User: The target is a heme-binding protein from Pseudomonadota.

Target sequence: MKTRFALTLADARHVAATAEAEAAKNGWSVVIAIVDEGGHLVLLQRIDGTQPASAEIATQKARTAALFKRPSKALEDIVAGGRVAMLSLPGITAVEGGLPLVYRGDIVGAIGVSGVQSFQDGIVAKAGADSLDDGQS

Starting minibinder sequence: SRAEEKLARMQEIVRRLRDEPDELTADDVEELIDEFFDLLEDLDGDEDEDRIAASYFGQLFRATAEINQ

The predicted pose of the binder on its target:
Amino acid sequence: MKTRFALTLADARHVAATAEAEAAKNGWSVVIAIVDEGGHLVLLQRIDGTQPASAEIATQKARTAALFKRPSKALEDIVAGGRVAMLSLPGITAVEGGLPLVYRGDIVGAIGVSGVQSFQDGIVAKAGADSLDDGQS
Amino acid sequence: SRAEEKLARMQEIVRRLRDEPDELTADDVEELIDEFFDLLEDLDGDEDEDRIAASYFGQLFRATAEINQ
């Protein structure tokens, strides 16, 4: 039998709070979505003033990162390289702003951010994701 | 031939994730996904081969979703 780390709601709240602080530092209004390792929603947080469409986009970025075990930017780079047929795949968001959440080498979920430019979404997502790394001993 | 070899390997990766998930650790799944993306990024295929690769990519997405259920 094998044991893996699993994301709790408390962990998701900490990650989202850290991401929110980064957005606030820059004056950015975003949606922050946290999903578990299966891509199922754990927490969704829309900062006041964020465009409503960002809620679905943030969730899709998180799910994309969780299911492909890599940043959603990796898919964006593939599309930018000319493989545009992938744009027709439902449920996949090939835009920067989604990152796996990693603890002690285990992918425990993902964060997705939407509301500003995609590279700014990525900055906010990284701040949240990095909050788990300081648990290393 | 070169593109066909890459597509054949991509298809095999999808088959393992879809059909034999119980034989794979989480690390195995991660490594297979990494290999799939490496093959996809290196694929220098024509329009038909790109469509086949996109089909395998969609199948990869479904297979990974089902593994984590």

All structures and binding outcomes here are computed predictions, not measurements.

True or false: the binder variant D34P/F37M/F61S/N68D would outperform the starting design.

Expert: False, it is predicted to underperform. Neither design has a reliable placement on the target, so explanations are inferences from chemistry. Proline at 34 may disrupt the binder's second helix, while helices 2 and 3 each lose an aromatic ring.

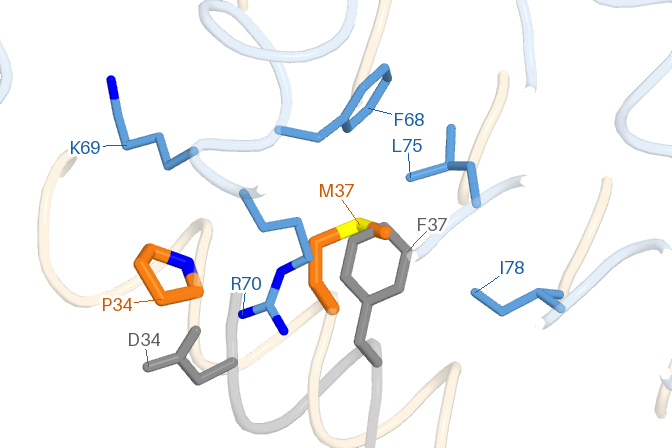
Binder replacements F37M and D34P, with old side chains in gray, new ones in orange, and target residues including Phe68, Arg70 and Ile78 in blue. Dashes in these pictures mark polar contacts in a single prediction; a bond that most other predictions lack is treated as absent in the text.

User: Does F37H lose or gain affinity relative to the current lead?

Expert: It loses predicted affinity. Histidine keeps a ring at this helix 2 position but is smaller and more polar. With the binding mode unresolved, no contact accounts for the drop.

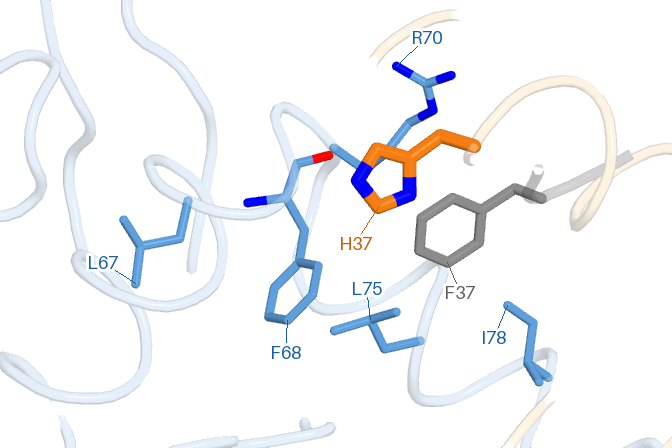
Binder replacement F37H with target Phe68, Arg70, Leu75 and Ile78.

User: Should F37Q bind worse than the current lead?

Expert: Yes, it is expected to bind worse. Glutamine puts a flexible polar amide in place of the ring. Lost hydrophobic surface may matter, though the docking remains uncertain.

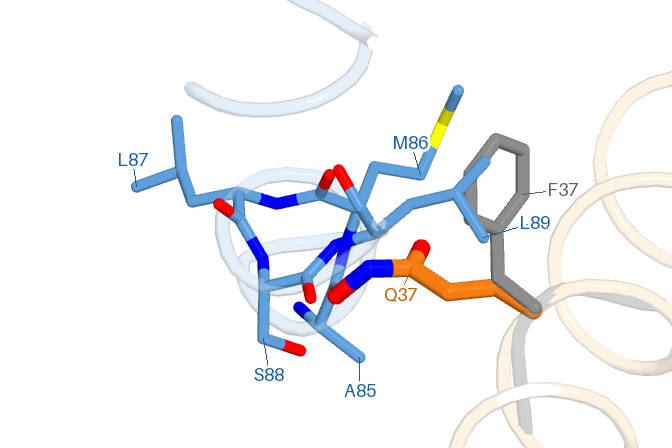
F37Q with target Ala85, Met86 and Leu89, the old binder overlaid on the new pose.

User: Is F37Y/F57Y expected to enhance or reduce affinity?

Expert: It is expected to reduce it. Two binder rings, on helices 2 and 3, each gain a hydroxyl, which can be costly to bury. There is no trustworthy complex to check, and either replacement could be responsible.

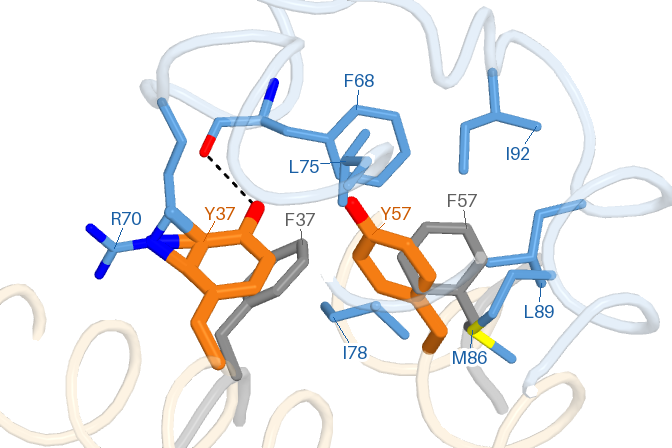
Binder replacements F57Y and F37Y with target Phe68, Ile78, Met86 and Leu89.

User: Statement: Q69T would impair recognition of the target. True?

Expert: Not true; predicted recognition stays steady. The binder's last residue swaps one neutral polar side chain for another, and the placement stays unsettled. The replacement is not kept.

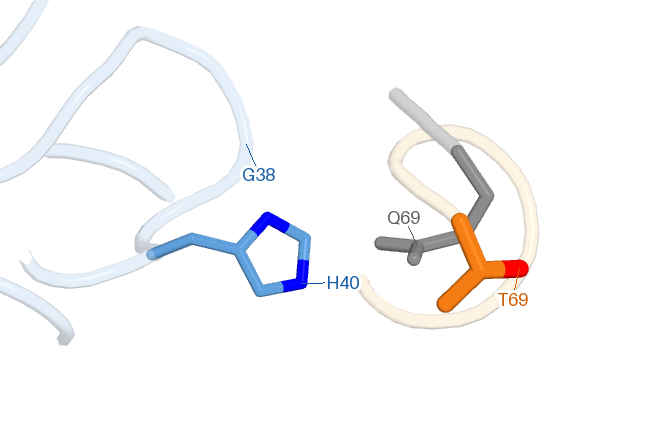
Binder replacement Q69T with target Gly38 and His40.

User: Consider F37L. Does it raise, lower or preserve binding?

Expert: It lowers predicted binding, again without a dependable pose. Leucine is nonpolar too, which suggests that binder position 37 needs phenylalanine's size or flat shape as well as its hydrophobicity.

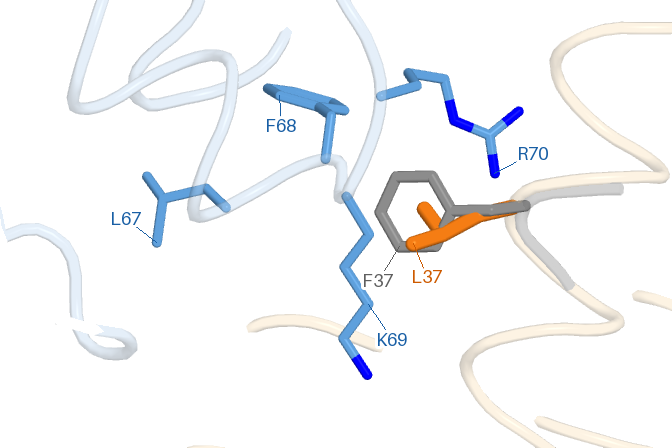
F37L with target Leu67, Phe68, Lys69 and Arg70, the old binder overlaid on the new pose.

User: True or false: T64V would outperform the current lead.

Expert: False, the two are predicted to roughly tie. Valine trades threonine's hydroxyl for a methyl on helix 3, keeping much the same shape. The binding mode is still undefined, and the lead stands.

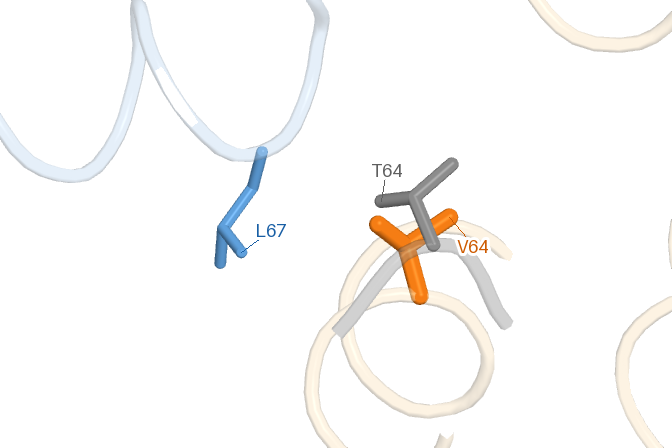
Binder replacement T64V with target Leu67.

User: Does I33F/F37I/F61Y/N68I lose or gain affinity?

Expert: It loses affinity in the prediction. These replacements reshape helices 2 and 3 without yielding a credible complex. Removing binder Phe37 fits the earlier losses, but the other three may contribute.

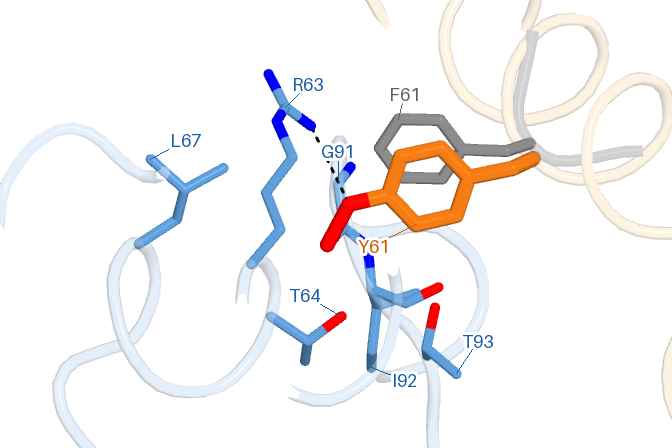
F61Y with target Arg63, Leu67 and Ile92, the old binder overlaid on the new pose.

User: Should L60Q/F61T bind worse than the current lead?

Expert: Yes, its modelled binding is worse. Two adjacent hydrophobic residues on helix 3 become polar, plausibly erasing a packing surface, although there are no reliable contacts to confirm it.

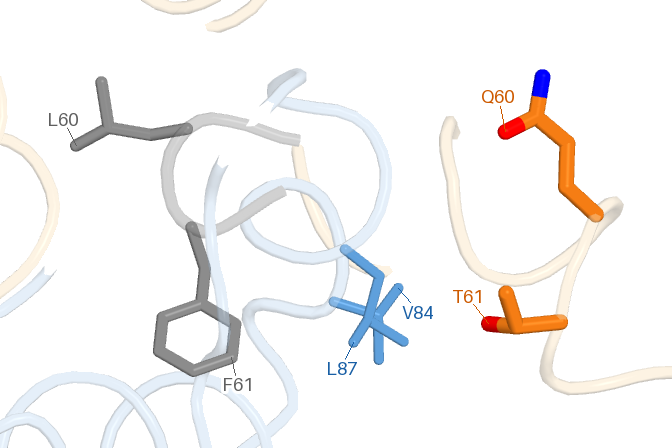
F61T and L60Q with target Val84 and Leu87, the old binder overlaid on the new pose.

User: Is A26R/N68L expected to enhance or reduce affinity?

Expert: It is expected to do neither. A positive charge early in helix 2 and a nonpolar side chain late in helix 3 leave the docking unresolved. The starting design remains the current lead.

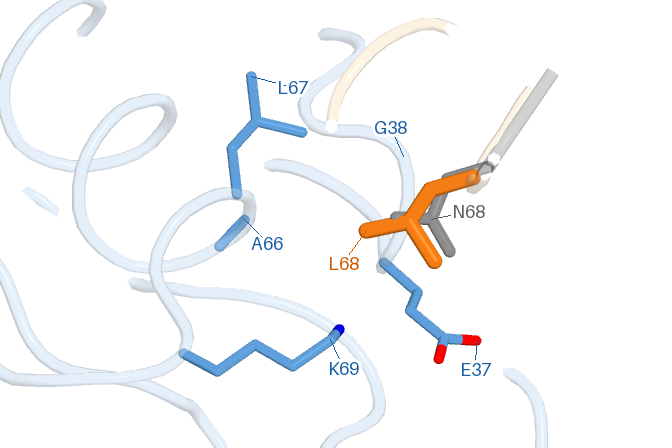
Binder replacement N68L with target Glu37, Gly38 and Lys69.

User: Statement: E30K/F57I would impair recognition. True?

Expert: Not true; predicted recognition improves greatly, and this becomes the current lead. The binder now takes a well-defined position. Its Lys30, on helix 2, lies against target Lys69 and Ile107, while its Ile57, on helix 3, meets target Phe68, Met86 and Leu89.

A compact branched side chain may fit that hydrophobic patch better than a ring. Lys30 forms no salt bridge, so its long hydrocarbon stem may be what counts. Since the two arrive together, neither earns the credit alone.

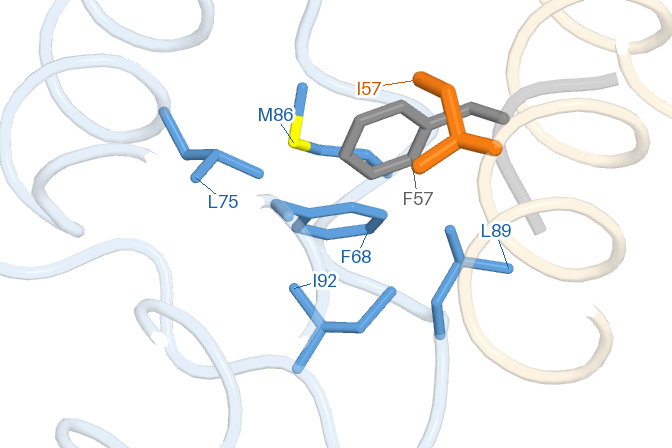
Binder replacement F57I with target Phe68, Met86 and Leu89.

User: Consider A26L/L43M/A54L/Q69I. Does it raise, lower or preserve binding?

Expert: It lowers predicted binding sharply, and the defined pose disappears. In the current lead, binder Ala26 rests against target Arg4, and binder Ala54 against target Ala85. The binder's loop residue Leu43 touches target Arg83 and hydrogen-bonds to it through the backbone, while its Gln69 grazes target His40. Leucines may crowd the places where alanines fit, but no single cause is isolated.

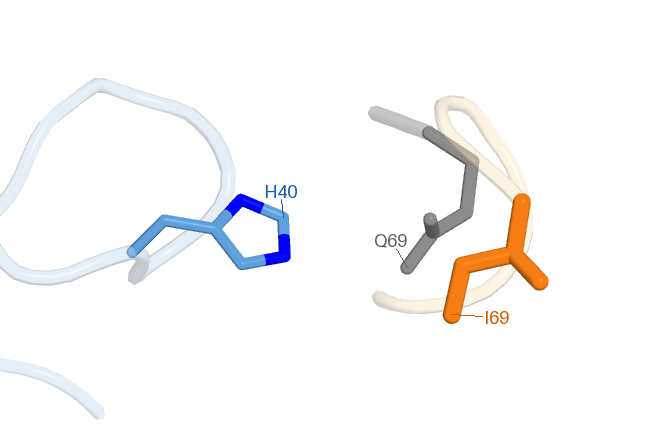
Q69I with target His40, the variant overlaid on the earlier design's pose.

User: True or false: N68Y would outperform the current lead.

Expert: True, it is predicted to bind better and is carried forward. Binder Asn68, at the end of helix 3, contacts target Glu37 and Gly38. Tyrosine keeps both and also reaches target Lys69.

The larger ring apparently outweighs losses elsewhere: binder Ile33 and Leu43 stop packing against target Lys69 and Arg83, respectively, and binder Thr64 loses its hydrogen bond to the backbone of target Leu67.

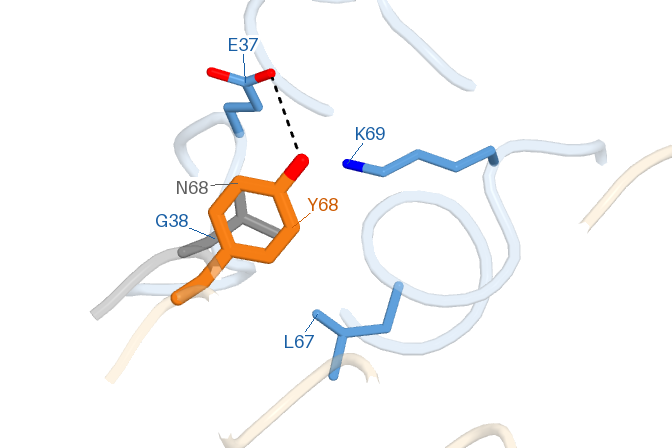
Binder replacement N68Y with target Glu37, Gly38 and Lys69.

User: Does F61A lose or gain affinity?

Expert: It loses a great deal of predicted affinity. Binder Phe61, on helix 3, nestles among target Arg63, Leu67, Phe68, Gly91 and Ile92. With alanine, the binder can no longer be placed reliably. A methyl presumably cannot fill this largely hydrophobic site, and because the replacement comes alone, it points to the ring as an anchor.

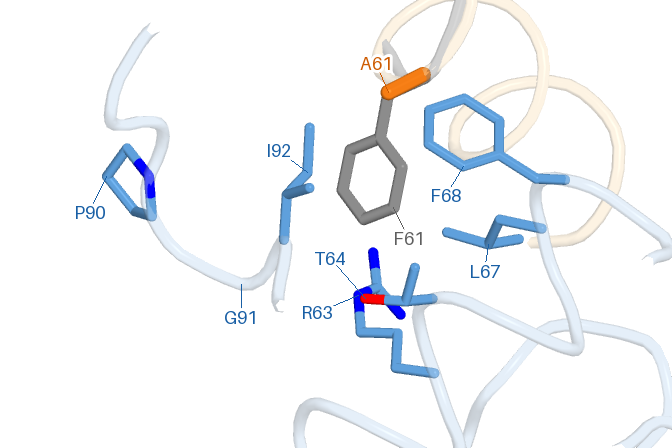
F61A with target Arg63, Leu67, Phe68 and Ile92, the variant overlaid on the earlier design's pose.

User: Should D27P/E41S/L43F/G45N bind worse than the current lead?

Expert: Yes, far worse by prediction, with no dependable pose. In the lead's second helix, Asp27 forms salt bridges with target Lys2 and Arg4, and Glu41 leans on target Ile78. In the following loop, Leu43 only brushes target Arg83, and Gly45 has no lasting contact. Proline removes the charge behind those bridges and serine shortens the reach at 41, so either could contribute, as could an altered loop.

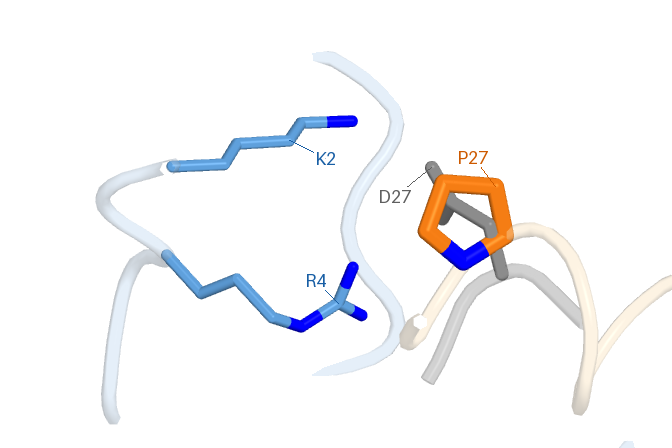
D27P with target Lys2 and Arg4, the variant overlaid on the earlier design's pose.

User: Is R15E/T25D/A26D/T64V expected to enhance or reduce affinity?

Expert: It is expected to enhance it, and all four replacements join the current lead. Binder Thr25, in the loop before helix 2, has no stable partner, whereas Asp25 forms a salt bridge with target Lys2. Binder Asp26 keeps alanine's contact with target Arg4 and adds a salt bridge to it, despite sitting near the like-charged target Glu37.

Binder Val64 touches target Leu67 as threonine does, and position 15, on helix 1, stays off the interface. Binder Ile33 regains target Lys69, to which binder Tyr68 now hydrogen-bonds. Charge pairing with the target's basic N-terminus is the likeliest explanation, especially as T64V alone is neutral in the starting design, but it is not isolated.

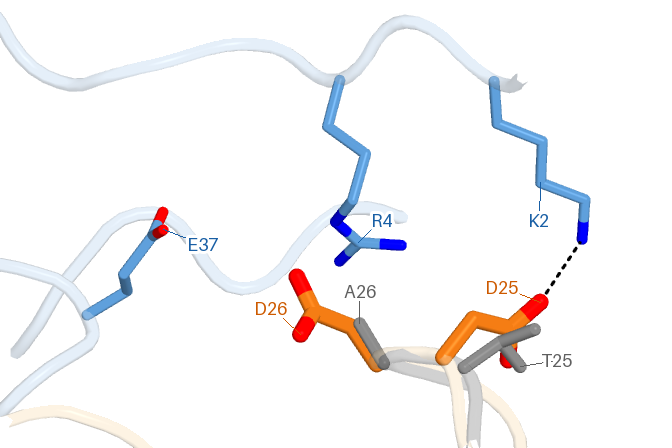
Binder replacements A26D and T25D with target Lys2, Arg4 and Glu37.

User: Statement: K30G/I33L/L40M/D50I would impair recognition. True?

Expert: True, predicted recognition is severely impaired. Unlike lysine, binder Gly30 misses target Ile107 and only skims target Lys69. On helix 3, Ile50 still touches target Arg83 but cannot make aspartate's salt bridge. Binder Leu33 retains target Phe68 and Lys69, and binder Met40 retains target Ile78.

Elsewhere, binder Val29 picks up target Lys69, and binder Tyr68 shifts its packing from target Glu37 and Lys69 to Leu67. The lost bridge and the glycine, which also tends to destabilize helices, are plausible causes.

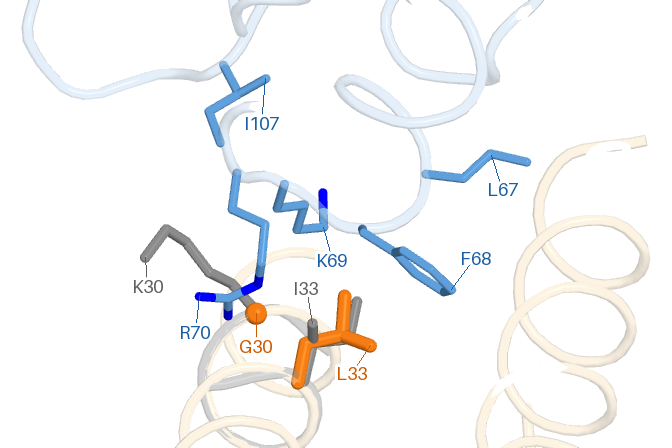
Binder replacements I33L and K30G with target Phe68, Lys69 and Ile107.

User: Consider Y56L/I57A/F61A/V64T. Does it raise, lower or preserve binding?

Expert: It lowers computed binding. All four sit on helix 3. Binder Ala57 keeps target Met86 but loses Phe68 and Leu89, and binder Ala61 keeps only target Leu67 and Phe68. Binder Thr64 adds a hydrogen bond to the backbone of target Leu67, while position 56 has no consistent contact either way.

Binder Leu40 also moves from target Ile78 to Arg83, binder Ile33 leaves target Phe68, and target Arg4 packs against binder Tyr68 instead of Asp26. Thinner hydrophobic packing probably drives the decline, though the contacts do not explain why it is milder than with F61A alone.

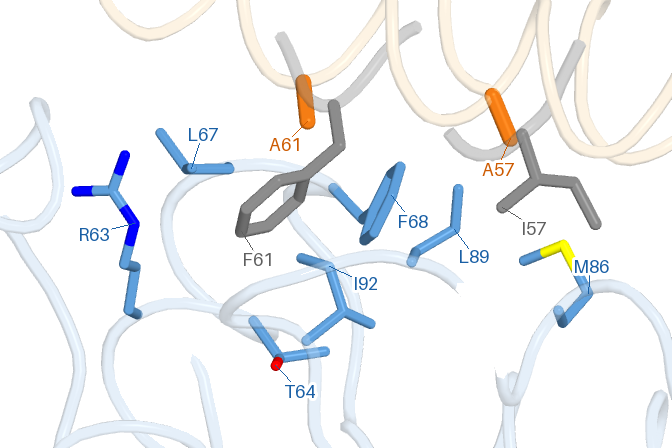
Binder replacements F61A and I57A with target Leu67, Phe68, Met86 and Leu89.

User: True or false: E41D would outperform the current lead.

Expert: False, it is predicted to underperform. Binder Glu41, on helix 2, rests against target Ile78, whereas aspartate loses that contact and barely reaches target Arg83. The charge is unchanged, so glutamate's extra methylene seems to matter, for reach or for helix stability.

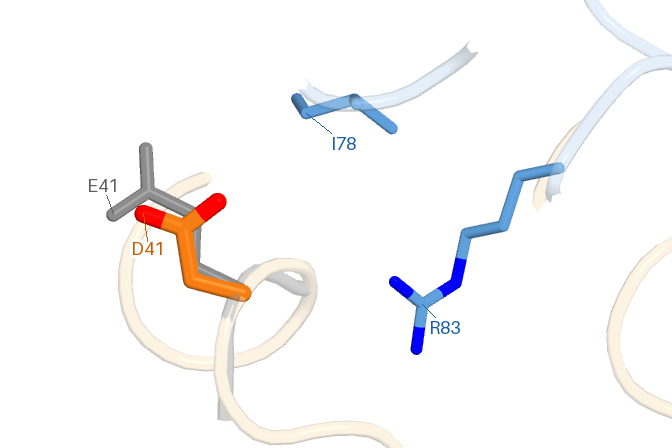
Binder replacement E41D with target Ile78 and Arg83.

User: Which design is best overall, and what does this target want from a binder?

Expert: The best carries R15E/T25D/A26D/E30K/F57I/T64V/N68Y. It has a confidently modelled interface and is predicted to bind far better than the start.

Final sequence: SRAEEKLARMQEIVERLRDEPDELDDDDVKELIDEFFDLLEDLDGDEDEDRIAASYIGQLFRAVAEIYQ

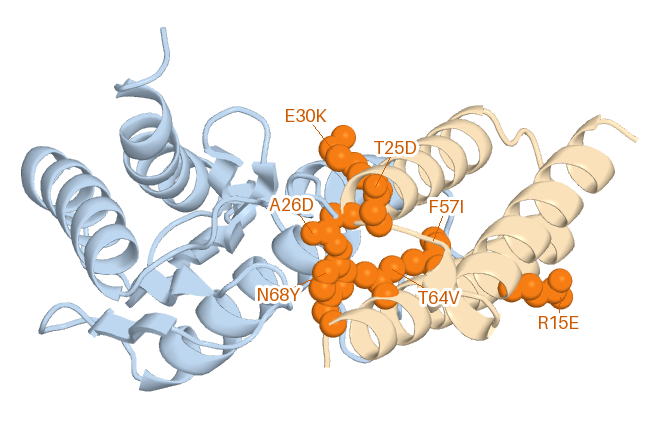
The whole final complex, with the target in pale blue, the binder in pale orange and side chains that differ from the start as orange spheres.

The predictions favor a hydrophobic face on helices 2 and 3, with binder Ile33, Phe37, Ile57, Leu60 and Phe61 surrounding target Phe68. The best-supported choices are phenylalanine at 61 and at 37, where the ring also meets target Arg70, Leu75 and Ile78. Binder Leu40 and Val64 extend this face.

Around it, they favor acidic binder residues facing basic target ones: Asp25, Asp26 and Asp27 toward Lys2 and Arg4, Asp34 toward Arg70, and Asp50 toward Arg83. Side chains with reach also appear useful, namely the binder's Lys30, Glu41 and Tyr68.

They disfavor replacing binder Phe37 or Phe61, or shortening Glu41. Less certainly, since these changes come only in groups, they argue against proline or glycine in helix 2, bulk at 54, alanine at 57 and removing the salt-bridging aspartates.